# Tuning a minibinder against a Pseudomonas CENP-V/GFA protein

The starting design is a 91-residue minibinder that lays two strands and a helix against its target, a CENP-V/GFA domain-containing protein from Pseudomonas.

Target sequence: MAIYACHCRDCQTWSGSSFAMHALMPEDAFTVSGEPVEYAYDEGGQHSVHSLCGVCHTRLYNTTSAAPGMKVLRVGTLDRSPDVTPMAHIWVKHKQPWLLLPAGVPSWPQSPSPEGFAQALSNAG

Starting binder: GSDSEVPYDPEREANPNAVTITVKVNKSNIPIILLFLLKVALKEGRISEKEAKKRAKKILKKLKKAAKSPDTIELHVRRAPYFYPDEEEEN

The predicted pose of the binder on its target:
Amino acid sequence: MAIYACHCRDCQTWSGSSFAMHALMPEDAFTVSGEPVEYAYDEGGQHSVHSLCGVCHTRLYNTTSAAPGMKVLRVGTLDRSPDVTPMAHIWVKHKQPWLLLPAGVPSWPQSPSPEGFAQALSNAG
Amino acid sequence: GSDSEVPYDPEREANPNAVTITVKVNKSNIPIILLFLLKVALKEGRISEKEAKKRAKKILKKLKKAAKSPDTIELHVRRAPYFYPDEEEEN
């Protein structure tokens, strides 16, 4: 899985946490059943949809028109979430000041370039 | 582990609002994402078509090799927390 931590203020807000842990994955890797509740919005010419559990309203994944064919999973919702660690930290300009980032894991003040992110994913092996 | 387990309730899965998610993880996942990122870099003018074709060829070789490996695991999203109130529709 392509796992990263986002420290932006929006991710802090909608996760209710100091940062959000994400997995960017091909949509074909997912089997989803039940009735998710959706929250959709448009911003900057892009359409985004967040899907929540219909029972407890936990935020489960999102899609964006900027990344067609992909889903972004909330990694903390996995049964095996302790087995995964971030390959990258993004938007660290808004990182909570008490957090110490691990050495050897790449980080960016804002969003990485696609090349930079690809390199981080390739090196995590 | 020190928490008590909630007994399995098969009606919880029959609830139309209950969401279950299975995520298939295998060696092809990262090469597919790398191809997507490469397409973004090309579209944004960060890389030439010649360089993009060269890198895509390498990634496609990795994808073909991964397709020969049957090592797919399934990861599961936790069901709704067991400590939330039950449904109230049955009064």

All structures and binding effects here come from computation, not from experiment.

The binder's first strand pairs with the backbone of target A29, T31 and S33. Its first helix lies across target L24, P26 and M70 and reaches the target helix at P114. Its second strand and the following loop hydrogen-bond to target D79 and T77.

Each round makes swaps in the template, the best design so far. Residues belong to the binder unless marked as the target's.

## 1. V25F+R78Q+Y84V

V25 touches target M1, R78 meets target T77 and D79, and Y84 has no steady partner. What follows from swapping all three?

The set is predicted to impair binding severely. No reliable pose emerges, so contacts cannot identify the cause.

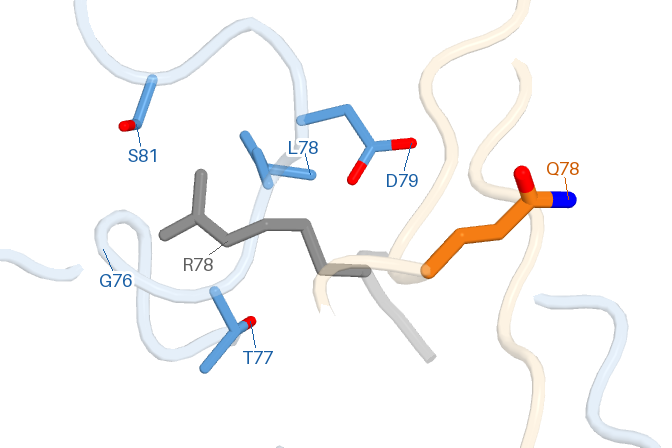
R78Q, with the old side chain gray, the new one orange, and target G76, T77, L78 and D79 blue. Here and below, any dashes link polar atoms that lie close in one sampled model; only those that persist from model to model count as bonds in the text.

## 2. I33T

I33 rests against target A2, L24, P26 and M70. How does a smaller, polar threonine fare?

Predicted binding hardly moves, and the template stands. T33 loses target P26 but hydrogen-bonds to the backbone of target L24, which may repay the lost packing.

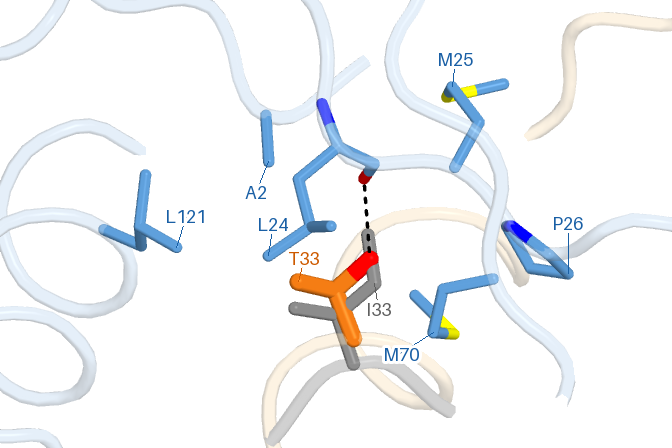
I33T among target A2, L24, P26 and M70.

## 3. T22Q

T22 pairs backbone to backbone with target T31. Does a longer side chain matter?

The swap is computed to be neutral and is not kept. T20 loses a hydrogen bond to target S33, but Q22 retains its pairing, probably because that needs only main-chain atoms.

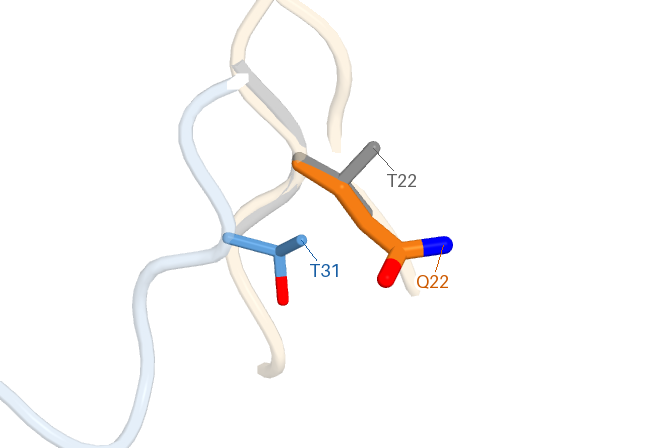
T22Q beside target T31.

## 4. I32V

I32, in the first helix, leans on target P26. What does removing one carbon do?

Modelled binding stays level, so isoleucine remains. Valine still reaches target P26, suggesting that the extra carbon adds little.

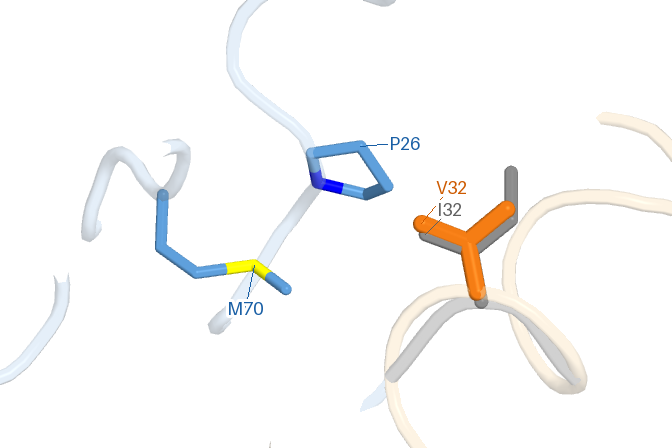
I32V near target P26 and M70.

## 5. F36M

One turn along, F36 covers target A67 and M70. What if flexible methionine replaces the ring?

Little changes in predicted binding, and the template holds. M36 meets target G69 and M70. Elsewhere I30 gains target M87 and L121 while L37 and V40 lose target P114, possibly an even trade.

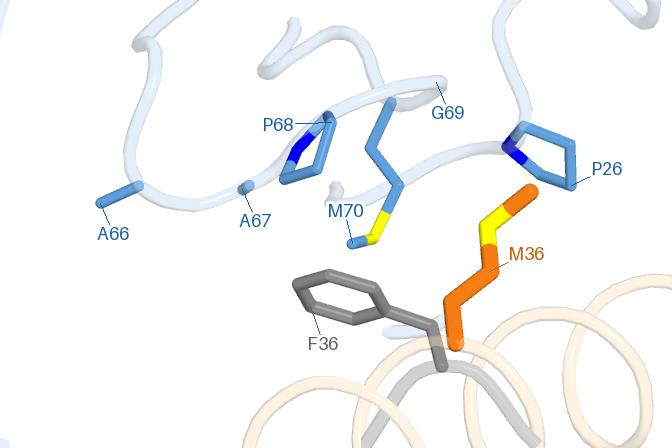
F36M with target A67, G69 and M70.

## 6. A18L+T22A+V25G

A18 grazes target S33 to E35 and V55, T22 pairs with target T31, and V25 touches target M1. What comes of enlarging the first and shrinking the others?

The combination is computed to be unfavorable. L18 settles on target V55 and A22 stays paired, but G25 scarcely reaches target M1. Glycine may cost packing and loosen the strand, though its effect is not isolated.

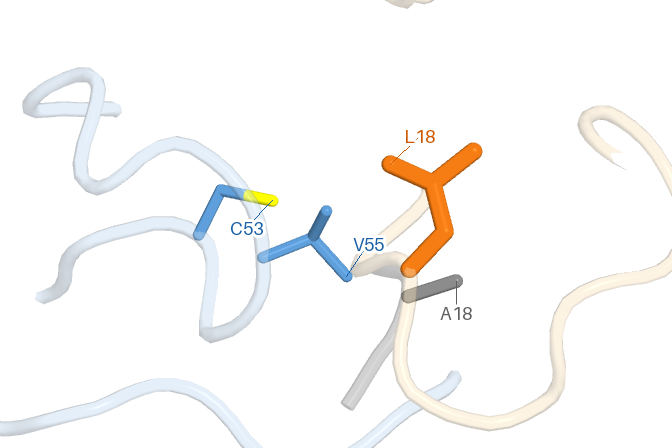
A18L beside target C53 and V55.

## 7. P16R+T22N+L37Y

P16 brushes target G34 and E35, T22 pairs with target T31, and L37 nestles against target P114, F117 and A118. How are these swaps received?

They are computed to be strongly unfavorable, and the binder cannot be placed with confidence. Tyrosine might crowd the target helix, but either other swap could contribute.

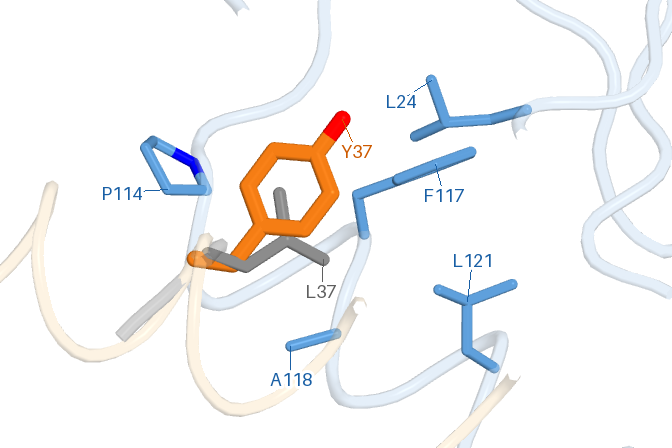
L37Y facing target L24, P114, F117 and A118.

## 8. V19P

Just before the first strand, V19 contacts target G34, E35, P36, C53 and L60. What does proline do here?

It is predicted to improve binding, and V19P enters the template. P19 keeps only target P36 and C53, while V23 gains target L73. Contacts alone do not explain the gain; proline's ring may hold the loop in a shape suited to strand pairing.

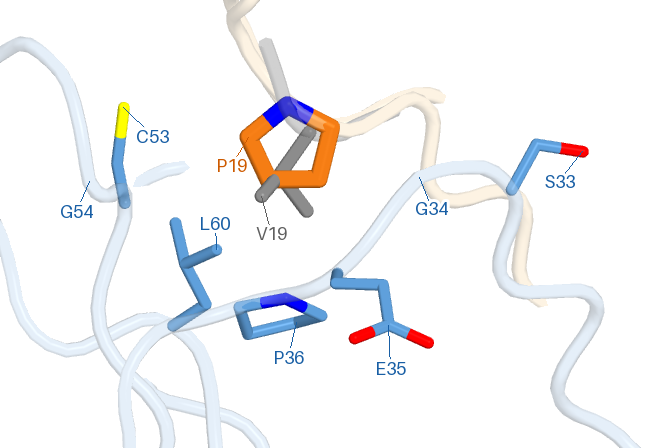
V19P with target G34, E35, P36, C53 and L60.

## 9. L75W

On the second strand, L75 lies against target M1, L78 and R80. Does a much larger ring make a difference?

The computed effect is negligible, so leucine stays. W75 keeps those partners and adds target V84, but V23 loses target L73 and V77 loses target T77, perhaps cancelling the benefit.

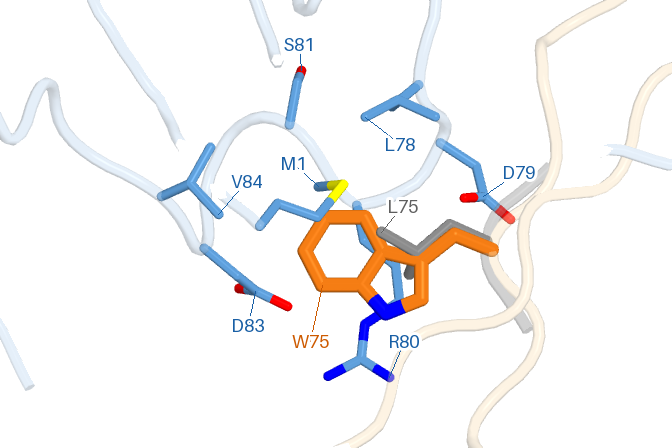
L75W among target M1, L78, R80 and V84.

## 10. V23S

From the first strand, V23 presses on target F30 and L73. How does serine compare?

A large impairment of binding is predicted. S23 still touches target F30 and hydrogen-bonds to the backbone of target A29, but loses target L73. A polar bond seems a poor substitute for nonpolar bulk in this hydrophobic patch.

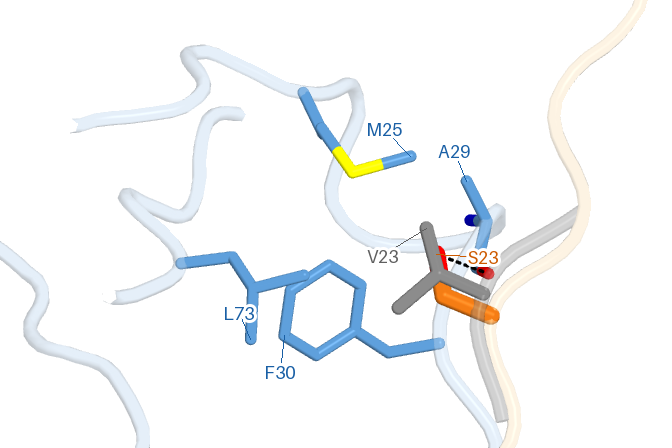
V23S near target A29, F30 and L73.

## 11. L75W+H76Y+P81A

L75 touches target M1, L78 and R80, H76 pairs with target D79, and P81 now lacks a steady partner. What happens when they change together?

The trio is computed to be highly unfavorable and yields no dependable pose. L75W alone is neutral, so suspicion falls on the other swaps or the combination. Losing proline might slacken the loop.

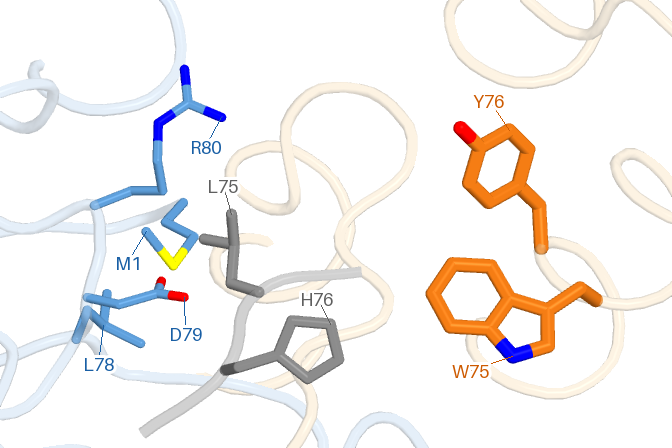
L75W+H76Y laid onto the earlier design's pose, with target M1, L78, D79 and R80.

## 12. T22K+I73E+R78Y

T22 and R78 bond to the backbone of target T31 and T77 respectively, while I73 makes no lasting contact. What does rearranging charges here bring?

It is predicted to impair binding. Both backbone bonds survive, E73 forms a salt bridge with target R80, and Y78 lies against target T77, but V23 loses target L73. The new ion pair may not repay that loss or the removal of arginine; no single swap can be blamed.

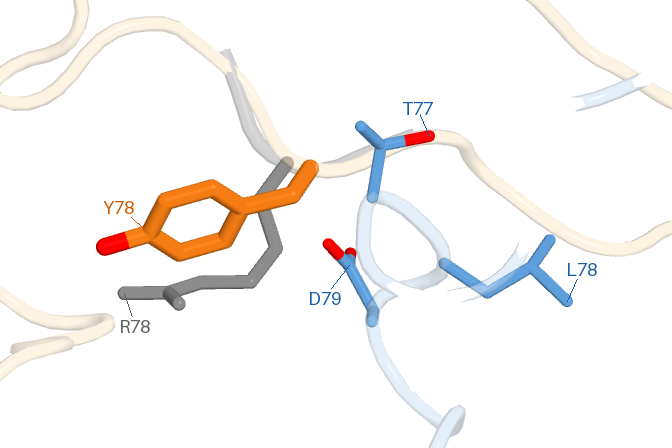
R78Y beside target T77, L78 and D79.

## 13. V23L+V40I+H76Y

V23 touches target F30 and L73, V40 meets target P114, and H76 pairs with target D79. What if each grows?

Binding is predicted to stay about the same, leaving the template as it is. L23 contacts target M25, A29 and F30, while I40 and Y76 keep their partners. The swaps appear to preserve each position's role.

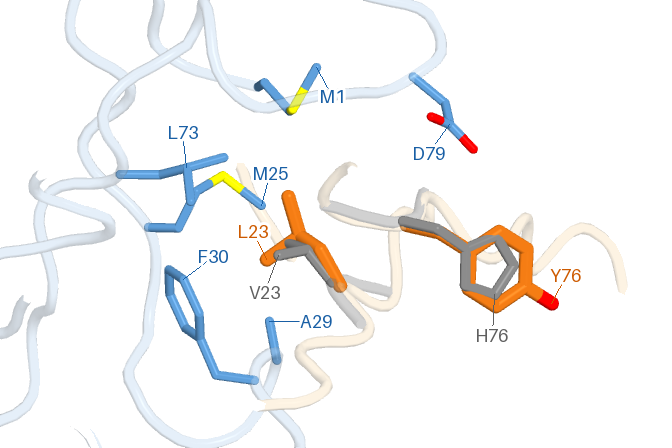
V23L+H76Y with target M25, A29, F30, L73 and D79.

## 14. T22V+F36K+R78Y

T22 pairs with target T31, F36 covers target A67 and M70, and R78 bonds to target T77. How does this mix fare?

It is predicted to impair binding greatly. The backbone bonds persist and K36 meets target G69 and M70, but L37 loses target P114 and A118, and V23 loses target L73. Disturbed hydrophobic packing may be responsible. R78Y recurs from round 12, though again in company.

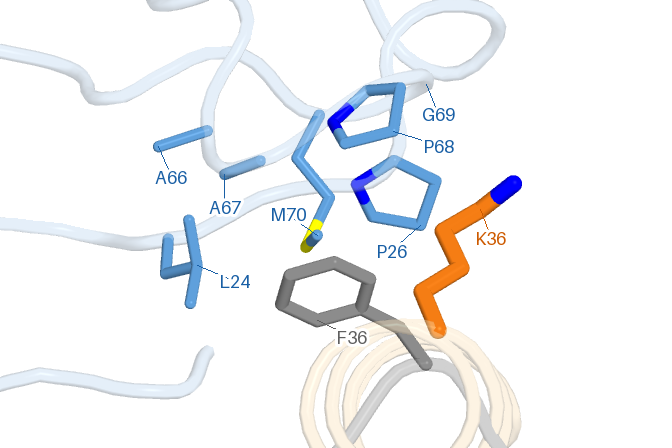
F36K near target A67, G69 and M70.

## 15. V23L

V23 sits against target F30 and L73. What does leucine do on its own?

It is computed to be neutral, and valine stays. L23 keeps target F30 and trades target L73 for target M1, M25 and A29. Set beside serine, this suggests that nonpolar bulk matters more than exact shape.

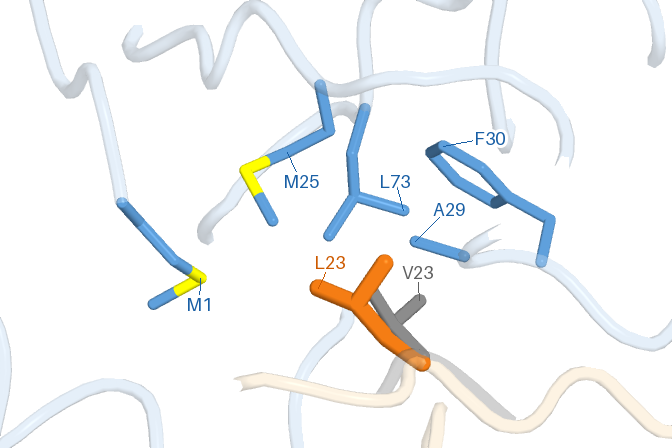
V23L among target M1, M25, A29, F30 and L73.

## 16. N17S+A18M+F36Y

N17 and A18 skim the target loop around V55, while F36 touches target A67 and M70. What results from altering that pair and adding a hydroxyl to the ring?

Together the swaps are computed to be unfavorable. S17 and Y36 hydrogen-bond to the backbone of target G54 and A66 respectively, and M18 meets target V55. However, N15 and A80 lose target V55, so new contacts may come at the expense of better ones.

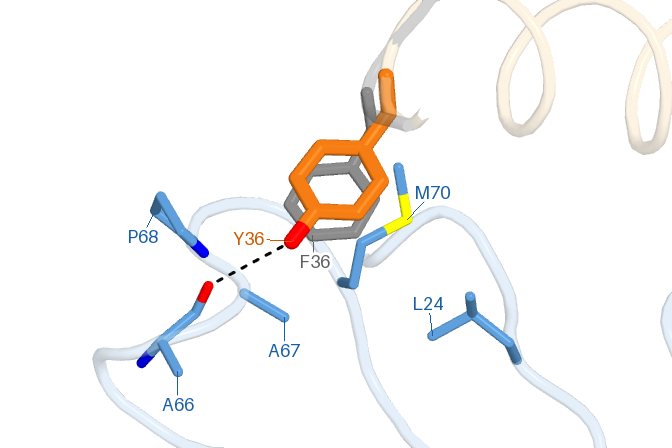
F36Y with target A66, A67 and M70.

## 17. V77L

Just past the second strand, V77 touches target T77. How much does one more carbon matter?

The swap is predicted to impair binding sharply. L77 keeps target T77 and adds target L60, so contacts do not explain the drop. Valine's compact, branched shape may suit this loop better.

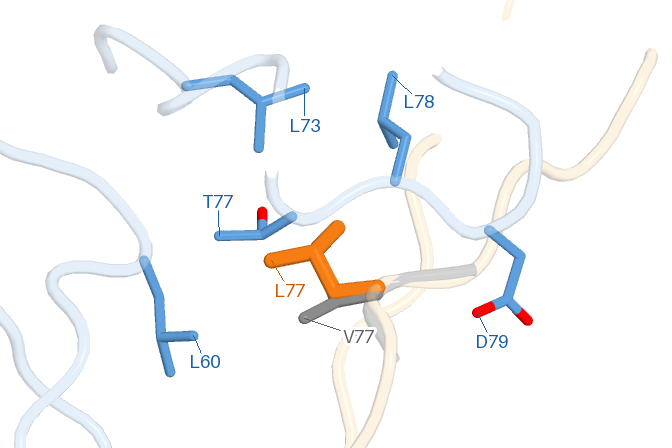
V77L near target L60, L73 and T77.

## 18. V25F

V25, on the first strand, rests on target M1. What does phenylalanine do without its round 1 companions?

Alone, it is computed to be unfavorable. F25 touches target M1 and M25, while N29 loses target M25. The ring may displace its neighbor, which could account for part of the larger loss in round 1.

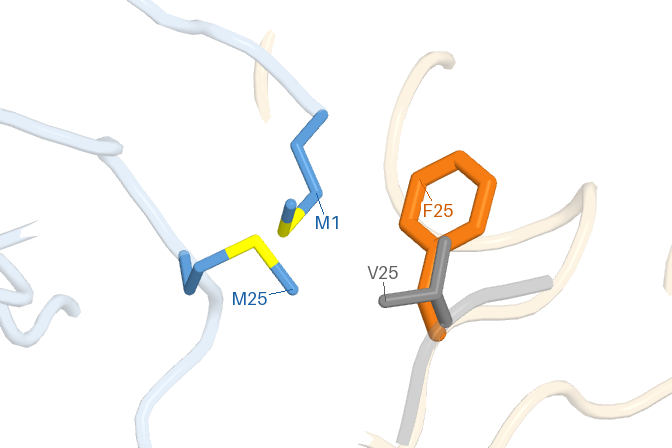
V25F beside target M1 and M25.

## 19. L34Q+F36K+H76Y

L34 lies against target A118 and L121, F36 covers target A67 and M70, and H76 pairs with target D79. How does a more polar helix fare alongside the tyrosine?

The set is predicted to improve binding, and all three swaps join the template. Q34 keeps leucine's partners and hydrogen-bonds to target S122 and the backbone of target A118. K36 meets target G69 and M70, and Y76 adds packing against target D79. Glutamine plausibly suits a surface with both nonpolar and polar groups, but no swap here is tested alone.

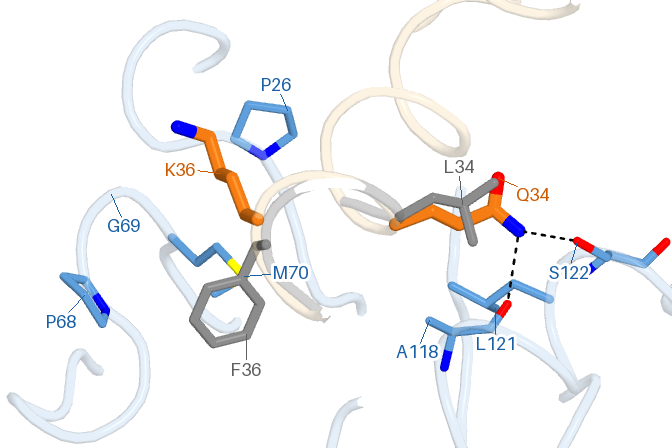
L34Q+F36K with target G69, M70, A118, L121 and S122.

## The resulting design

The best design carries V19P+L34Q+F36K+H76Y. It is predicted to bind far better than the start, with a confidently modelled interface.

Final binder: GSDSEVPYDPEREANPNAPTITVKVNKSNIPIIQLKLLKVALKEGRISEKEAKKRAKKILKKLKKAAKSPDTIELYVRRAPYFYPDEEEEN

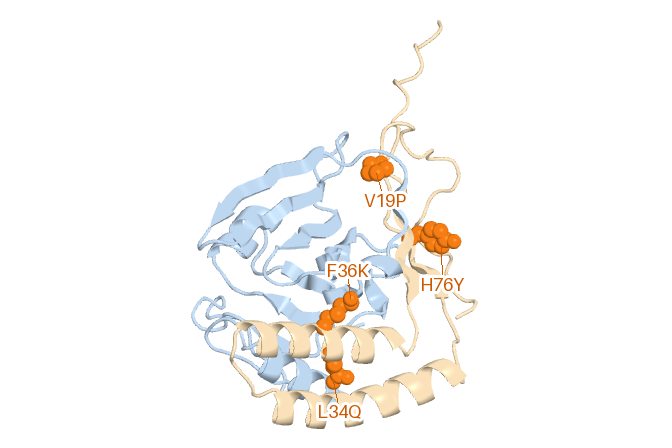
The whole final complex, with the target pale blue, the binder pale orange and side chains that differ from the start as orange spheres.

## What this target wants

The predictions favor a binder strand, positions 20 to 24, paired with target A29 to S33 and preceded by proline at 19. Nonpolar I21 and V23 supply its packing. Position 23 accepts valine or leucine, 25 prefers valine to phenylalanine, and 22, which bonds through its backbone, takes threonine or glutamine.

On the binder helix, I30, I33 and L37 cover hydrophobic target surface, while V32, T33 and M36 are each tolerated. Q34 and K36 are favored as a set with Y76. In the second strand and its loop, the models favor backbone bonds from 76 and 78, a hydrophobic residue at 75 and valine at 77.

The predictions argue most directly against V23S, V77L and V25F. V25G, L37Y, R78Y and P81A deserve caution, although they appear only in combinations. Extra contacts alone are a poor guide to predicted binding, especially when existing packing is lost to make them.